# Substitutions in a minibinder against a DUF1858 domain-containing protein

The target was a DUF1858 domain-containing protein from Planctomycetota.

Target sequence: MDINRDTKVADLVKKQPKAAVVFKRHGFFTLMARLQGGAVGDVTIEKACSQQGADVEKLLGDLKAEMKACCPQPSAQAETGEIKIHKGMKTTEVTNTYPAAKSIFVKYFGKGCFDCPAFGTEDIAFACLMHNTDVNKFVNECVEAVRKEREAKAGAGLA

Starting binder sequence: SDFFAIMEAVFYFLAENGSDLAKKFRKLYRRVRKNPKKYGKLKKYFKRFEKALEADDLEALAEAMDEMLKFLEQ

All structures and binding outcomes here were predicted by a computer model's assessment of the interface, and none was measured.

## Variant 1: A5→I, F13→I, E16→L, R33→N

In the starting binder, the first template, A5 rested on target Q36, F13 lay against target R34, and E16 grazed target T30. Binder R33 touched target C116 and A118 and formed a salt bridge with E122.

The variant scored below the template. It could not be placed reliably on the target, so no contacts were available to explain the drop.

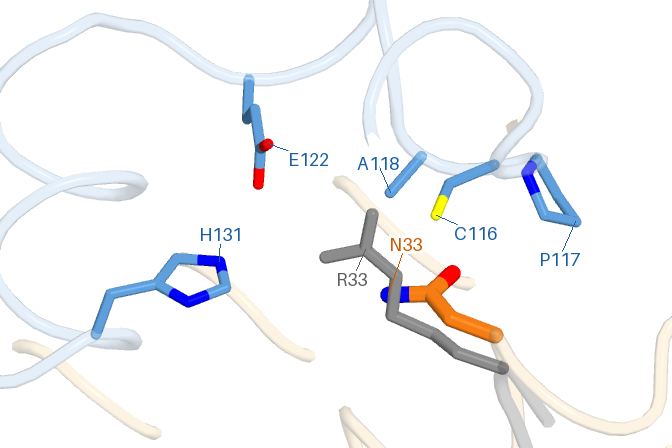
Binder R33→N near target C116, A118 and E122, with the old side chain gray, the new one orange and target residues blue. The close-ups each come from a single predicted structure, whose polar contacts are dashed; the description keeps to bonds found in a majority of the models.

## Variant 2: I6→L, E8→Q, E50→D

On binder helix 1, E8 leaned on target F126, close to the negatively charged target D123. Binder I6 and E50 only brushed target G37.

Predicted to bind far more tightly, this variant became the template. Q8 kept the F126 contact, added target E122, and hydrogen-bonded to the target backbone at T121 and D123. Binder S1 also gained a backbone hydrogen bond to T121, while L6 and D50 made no lasting contact. Replacing a repelled carboxylate with a neutral amide that can donate hydrogen bonds plausibly helped, although that substitution was not tested alone.

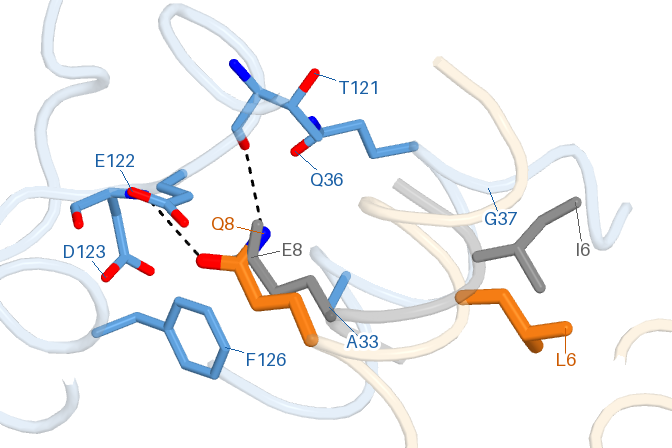
Binder E8→Q and I6→L with target G37, T121, E122, D123 and F126.

## Variant 3: A9→W, R26→S, R33→H

Binder A9 sat against target A33 and R34. On helix 2, R26 touched target M130 and hydrogen-bonded to N132 and the L129 backbone, while R33 now only skimmed target H131.

The combination was predicted to be strongly deleterious, and no dependable binding geometry emerged. Tryptophan may have been too large for the alanine's space, and serine too short to reach the arginine's partners.

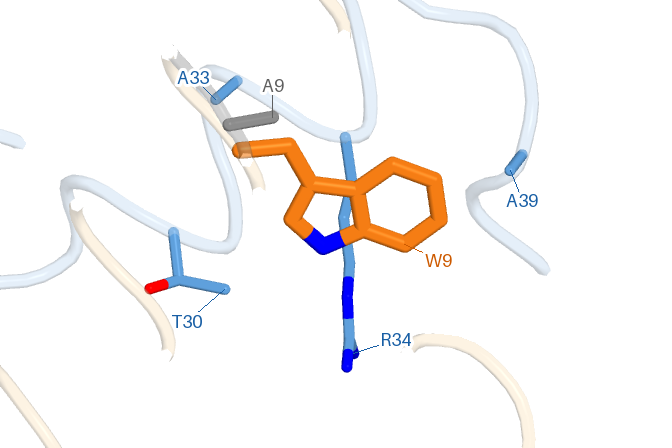
Binder A9→W beside target T30, A33, R34 and A39.

## Variant 4: A9→S, R30→V, L53→M

Binder A9 and L53 both contacted target R34, with A9 also touching target A33. Binder R30 lightly met target M130 and N132.

This variant scored far below the template. S9 kept the alanine's neighbors, but M53 scarcely reached R34, V30 had no stable partner, and the hydrogen bond from binder S1 disappeared. Looser packing around R34, or a hydroxyl in a snug nonpolar spot, could have contributed.

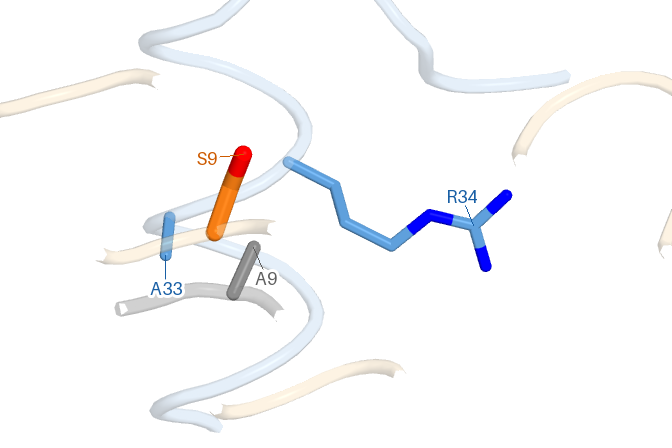
Binder A9→S next to target A33 and R34.

## Variant 5: D2→N, F4→Y, R26→K, R33→K

Near the binder's N-terminus, D2 brushed target G37 and F4 lay on target P117 and A118. Binder R26 engaged target L129, M130 and N132, and R33 grazed target H131.

The variant scored above the template and replaced it. N2 hydrogen-bonded to target T121 as S1 lost that bond, and Y4 extended its packing to T121. K26 preserved the arginine's contacts, while K33 settled against target C116 and A118 and formed a salt bridge with E122. Fuller coverage of this target loop may explain the gain, but no single substitution could be credited.

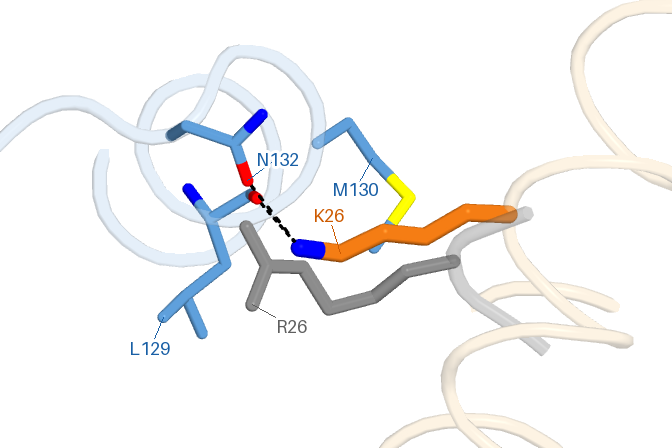
Binder R26→K with target L129, M130 and N132.

## Variant 6: N2→F, F13→Y, D50→N, E54→I

In the new template, D50 and E54 on helix 3 both formed salt bridges with target R34, and D50 touched target A39. Binder N2 hydrogen-bonded to target T121, and F13 skimmed target T30.

Binding was predicted to be much weaker. N50 retained only A39, I54 hardly touched R34, and F2 traded its hydrogen bond for contact with target G37. Y13 remained marginal, and binder Q8 lost its packing against target E122. Removing both acidic partners of the positively charged R34 was a likely cost.

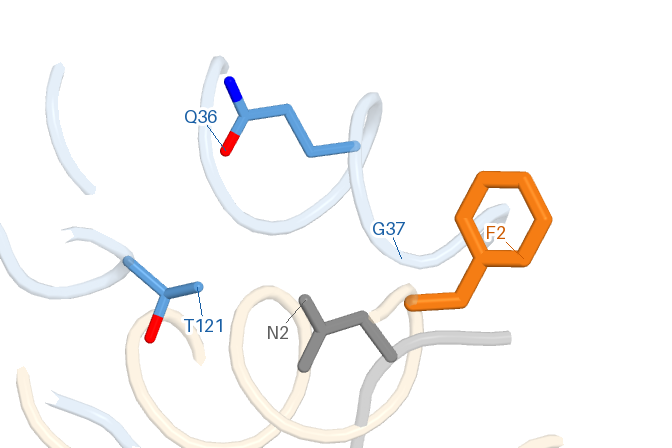
Binder N2→F with target Q36, G37 and T121.

## Variant 7: E16→D, Y29→V, L53→I

Y29, on binder helix 2, nestled against target E122, F126 and M130 and hydrogen-bonded to E122. Binder E16 hydrogen-bonded to target T30, and L53 rested on target R34.

These substitutions scored far below the template, leaving the binder's position uncertain. Valine has neither tyrosine's broad ring nor its hydroxyl, and aspartate is shorter than glutamate, so both may have fallen short of their partners.

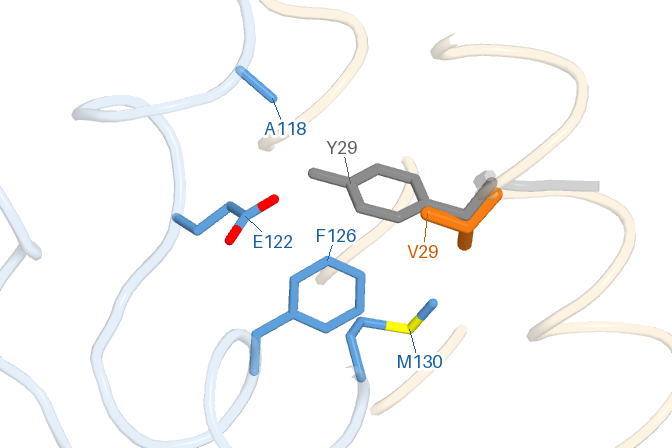
Binder Y29→V among target A118, E122, F126 and M130.

## Variant 8: Y4→T, Y29→N, E54→H

Binder Y4 covered target P117, A118 and T121, and Y29 spanned target E122, F126 and M130. Binder E54 paired with target R34.

The variant was predicted to bind far more weakly, and the model found no convincing arrangement for it. Exchanging two aromatic rings for small polar groups probably removed useful packing surface, and histidine would be a poor substitute for an acid opposite arginine.

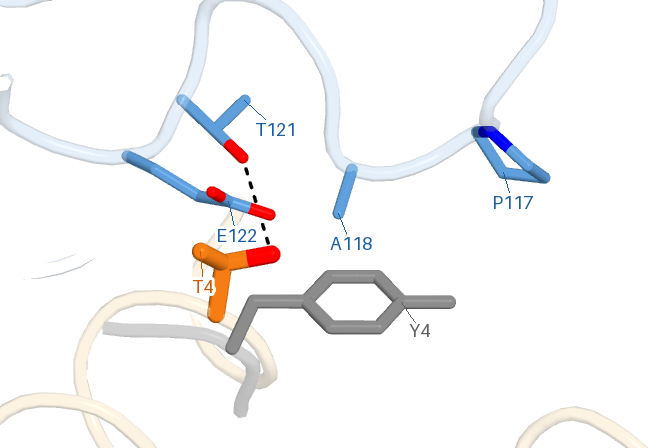
Binder Y4→T beside target P117, A118, T121 and E122.

## Variant 9: Y4→E, A9→G, K26→R, E54→K

Binder Y4 lay on target P117, A118 and T121, A9 met target A33 and R34, and E54 paired with R34. Binder K26 engaged target L129, M130 and N132.

The predicted effect was severely deleterious, with no trustworthy pose. Arginine had already made the same contacts at position 26, so suspicion fell on the others. K54 could repel target R34, glycine tends to destabilize helices, and E4 put a charge where a ring had packed.

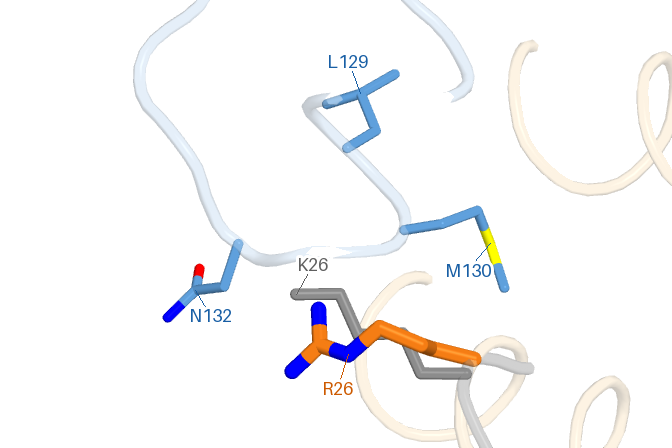
Binder K26→R near target L129, M130 and N132.

## Variant 10: F11→K, E16→Q, Y29→E

Binder F11 contacted a hydrophobic patch formed by target F126, L129 and M130. Y29 shared part of that patch and hydrogen-bonded to target E122, while E16 bonded to target T30.

The variant scored far below the template and could not be positioned with confidence. Charged side chains presumably suited the nonpolar patch poorly, and E29 may also have been repelled by target E122.

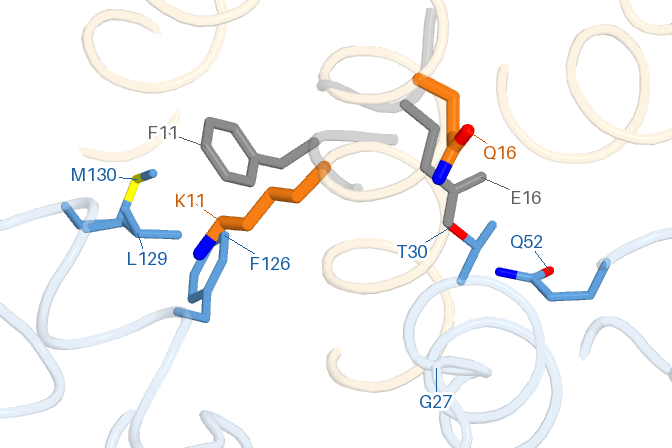
Binder F11→K and E16→Q, overlaid on the template's pose, with target T30, F126, L129 and M130.

## Variant 11: Y4→M, K26→M, F46→Q

Binder Y4 touched target P117, A118 and T121, and F46 brushed target G37. K26 lay along target M130 and hydrogen-bonded to N132 and the L129 backbone.

Much weaker binding was predicted. M4 kept only T121, M26 touched L129 and M130 without hydrogen bonds, and Q46 stayed peripheral. Elsewhere, binder F11 lost target M130, Y12 lost its bond to the target F126 backbone, and S1 replaced N2 in bonding to T121. Methionine apparently reproduced neither the ring's coverage nor the lysine's polar tip.

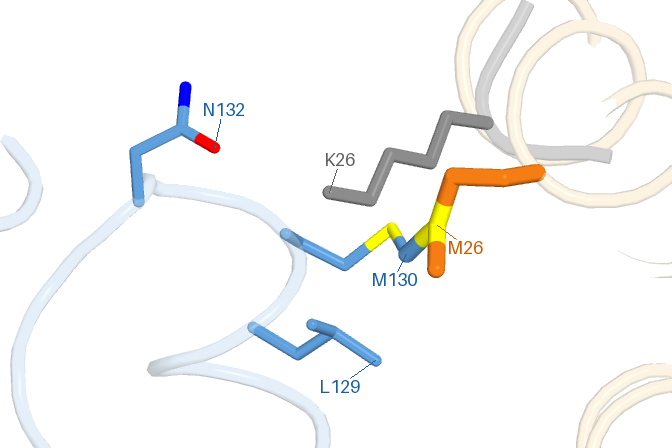
Binder K26→M against target L129, M130 and N132.

## Variant 12: S1→L, F11→L, D50→L

Binder S1 grazed target G37, and F11 sat on target F126, L129 and M130. D50 touched target A39 and formed a salt bridge with target R34.

Together, the leucines were predicted to be highly deleterious. No reliable complex was obtained, so the cause remained unclear. L11 preserved hydrophobic character, though with a different shape, whereas L50 could not have maintained the salt bridge.

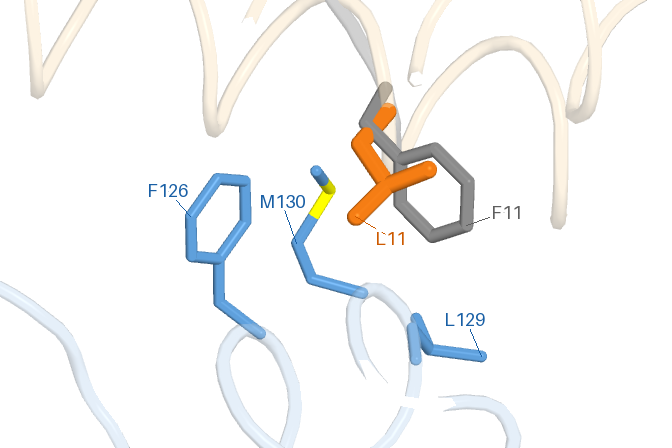
Binder F11→L facing target F126, L129 and M130.

## Variant 13: F11→I, L42→M, M65→R

Binder F11 again started on target F126, L129 and M130. L42 on helix 3 and M65 on helix 4 had no persistent target contacts.

This variant was predicted to bind more tightly and became the template. I11 touched only F126, and M42 and R65 stayed out of the interface. Binder Y12 gained contact with target L129, and L6 with target G37. Around target T121, binder Q8 exchanged its bond to the backbone for one to the side chain, while N2 and Y4 lost contact. The smaller isoleucine may have let helix 1 settle differently, but the other substitutions could have acted through the binder's fold.

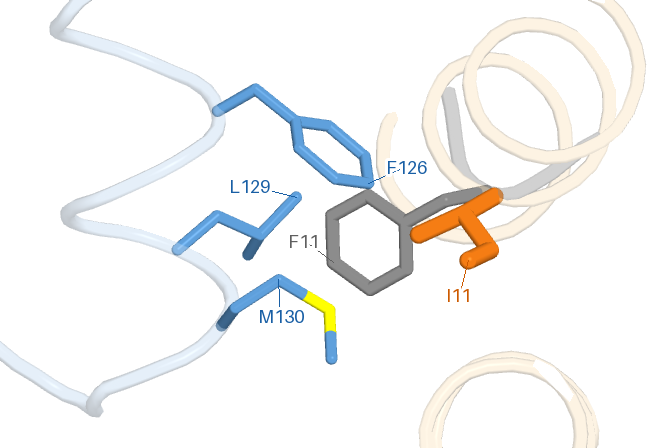
Binder F11→I facing target F126, L129 and M130.

## Variant 14: A5→E, Y29→K, K33→P, D50→E

Binder A5 met target Q36, and D50 engaged target R34 and A39. On helix 2, Y29 contacted target E122, F126 and M130, and K33 rested on target C116 and A118.

The result scored far below the template, without a credible binding mode. Proline may have distorted helix 2, and lysine at position 29 probably could not replace the ring's packing, despite a charge complementary to target E122.

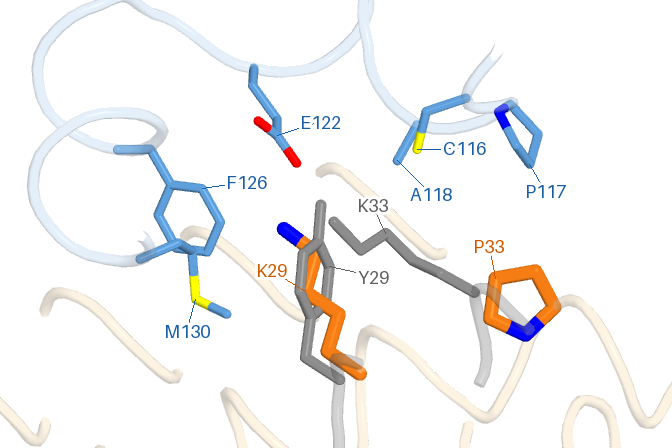
Binder Y29→K and K33→P, overlaid on the template's pose, with target C116, A118, E122, F126 and M130.

## Variant 15: K38→L, K41→R, E73→D

Binder K38 and K41 on helix 3, and E73 on helix 4, made no consistent contact with the target.

The variant was predicted to bind more weakly. The new side chains also lacked target partners, while binder N2 gained contact with target G37 and K33 regained its salt bridge with target E122. These contacts did not explain the decline.

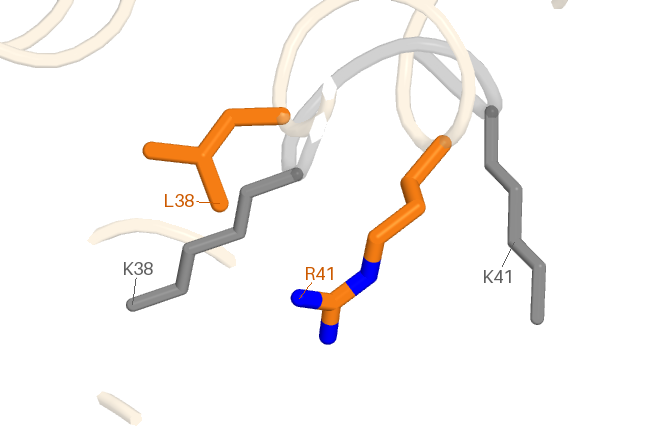
Binder K38→L and K41→R, with no target residue near enough to be drawn.

## Variant 16: Y12→H, K26→I, K33→Y, E54→K

Binder Y12 lay among target F29, T30, F126 and L129, hydrogen-bonding to D123 and the F126 backbone. K26 engaged target L129, M130 and N132, and K33 touched target C116 and A118. E54 now only skimmed target R34, D42, V43 and Q51.

This set scored far below the template, and its placement was unresolved. Histidine may have been too small to span the tyrosine's site, and an isoleucine side chain could not supply the hydrogen bonds of K26.

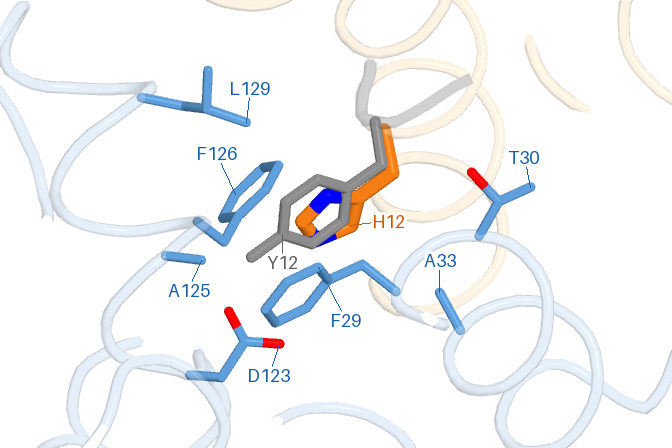
Binder Y12→H among target F29, T30, D123, F126 and L129.

## The final design and what the predictions favored

Variant 13 was the best design, predicted with a confident interface to bind far more tightly than the start. It carried D2→N, F4→Y, I6→L, E8→Q, F11→I, R26→K, R33→K, L42→M, E50→D and M65→R.

Final binder sequence: SNFYALMQAVIYFLAENGSDLAKKFKKLYRRVKKNPKKYGKMKKYFKRFDKALEADDLEALAEARDEMLKFLEQ

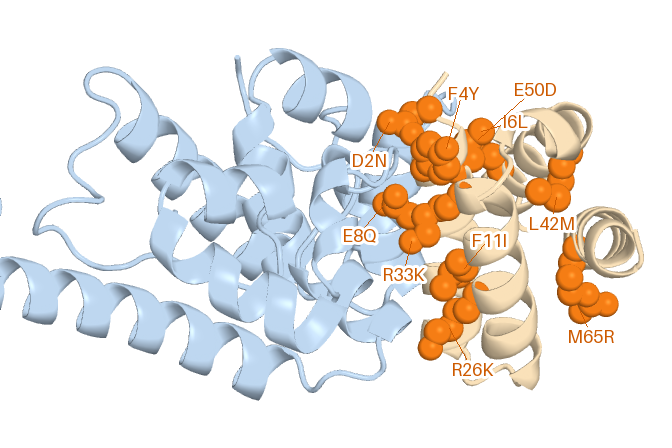
The whole final complex, with the target pale blue, the binder pale orange and side chains that differ from the start as orange spheres.

Because substitutions always came in groups, preferences at single positions remained inferences. The predictions favored tyrosines at binder positions 12 and 29, which packed around target F126 and hydrogen-bonded to target D123 and E122, respectively. Beside those acids, they favored neutral glutamine over glutamate at binder position 8. Position 4 suited an aromatic ring over target P117 and A118. Position 11 suited a hydrophobic residue, with isoleucine in the best design, although the leucine variant fared poorly.

Around this core, the predictions favored alanine at binder positions 5 and 9, lysine or arginine at 26 to reach target N132 and the L129 backbone, and lysine at 33 against target C116 and A118. Target R34 was best matched by binder D50 and L53, with E54 nearby.

They disfavored variants that replaced the interface tyrosines with smaller or charged residues, put charges on the target's hydrophobic patch, altered binder A9, removed the acids facing target R34, or introduced proline into binder helix 2.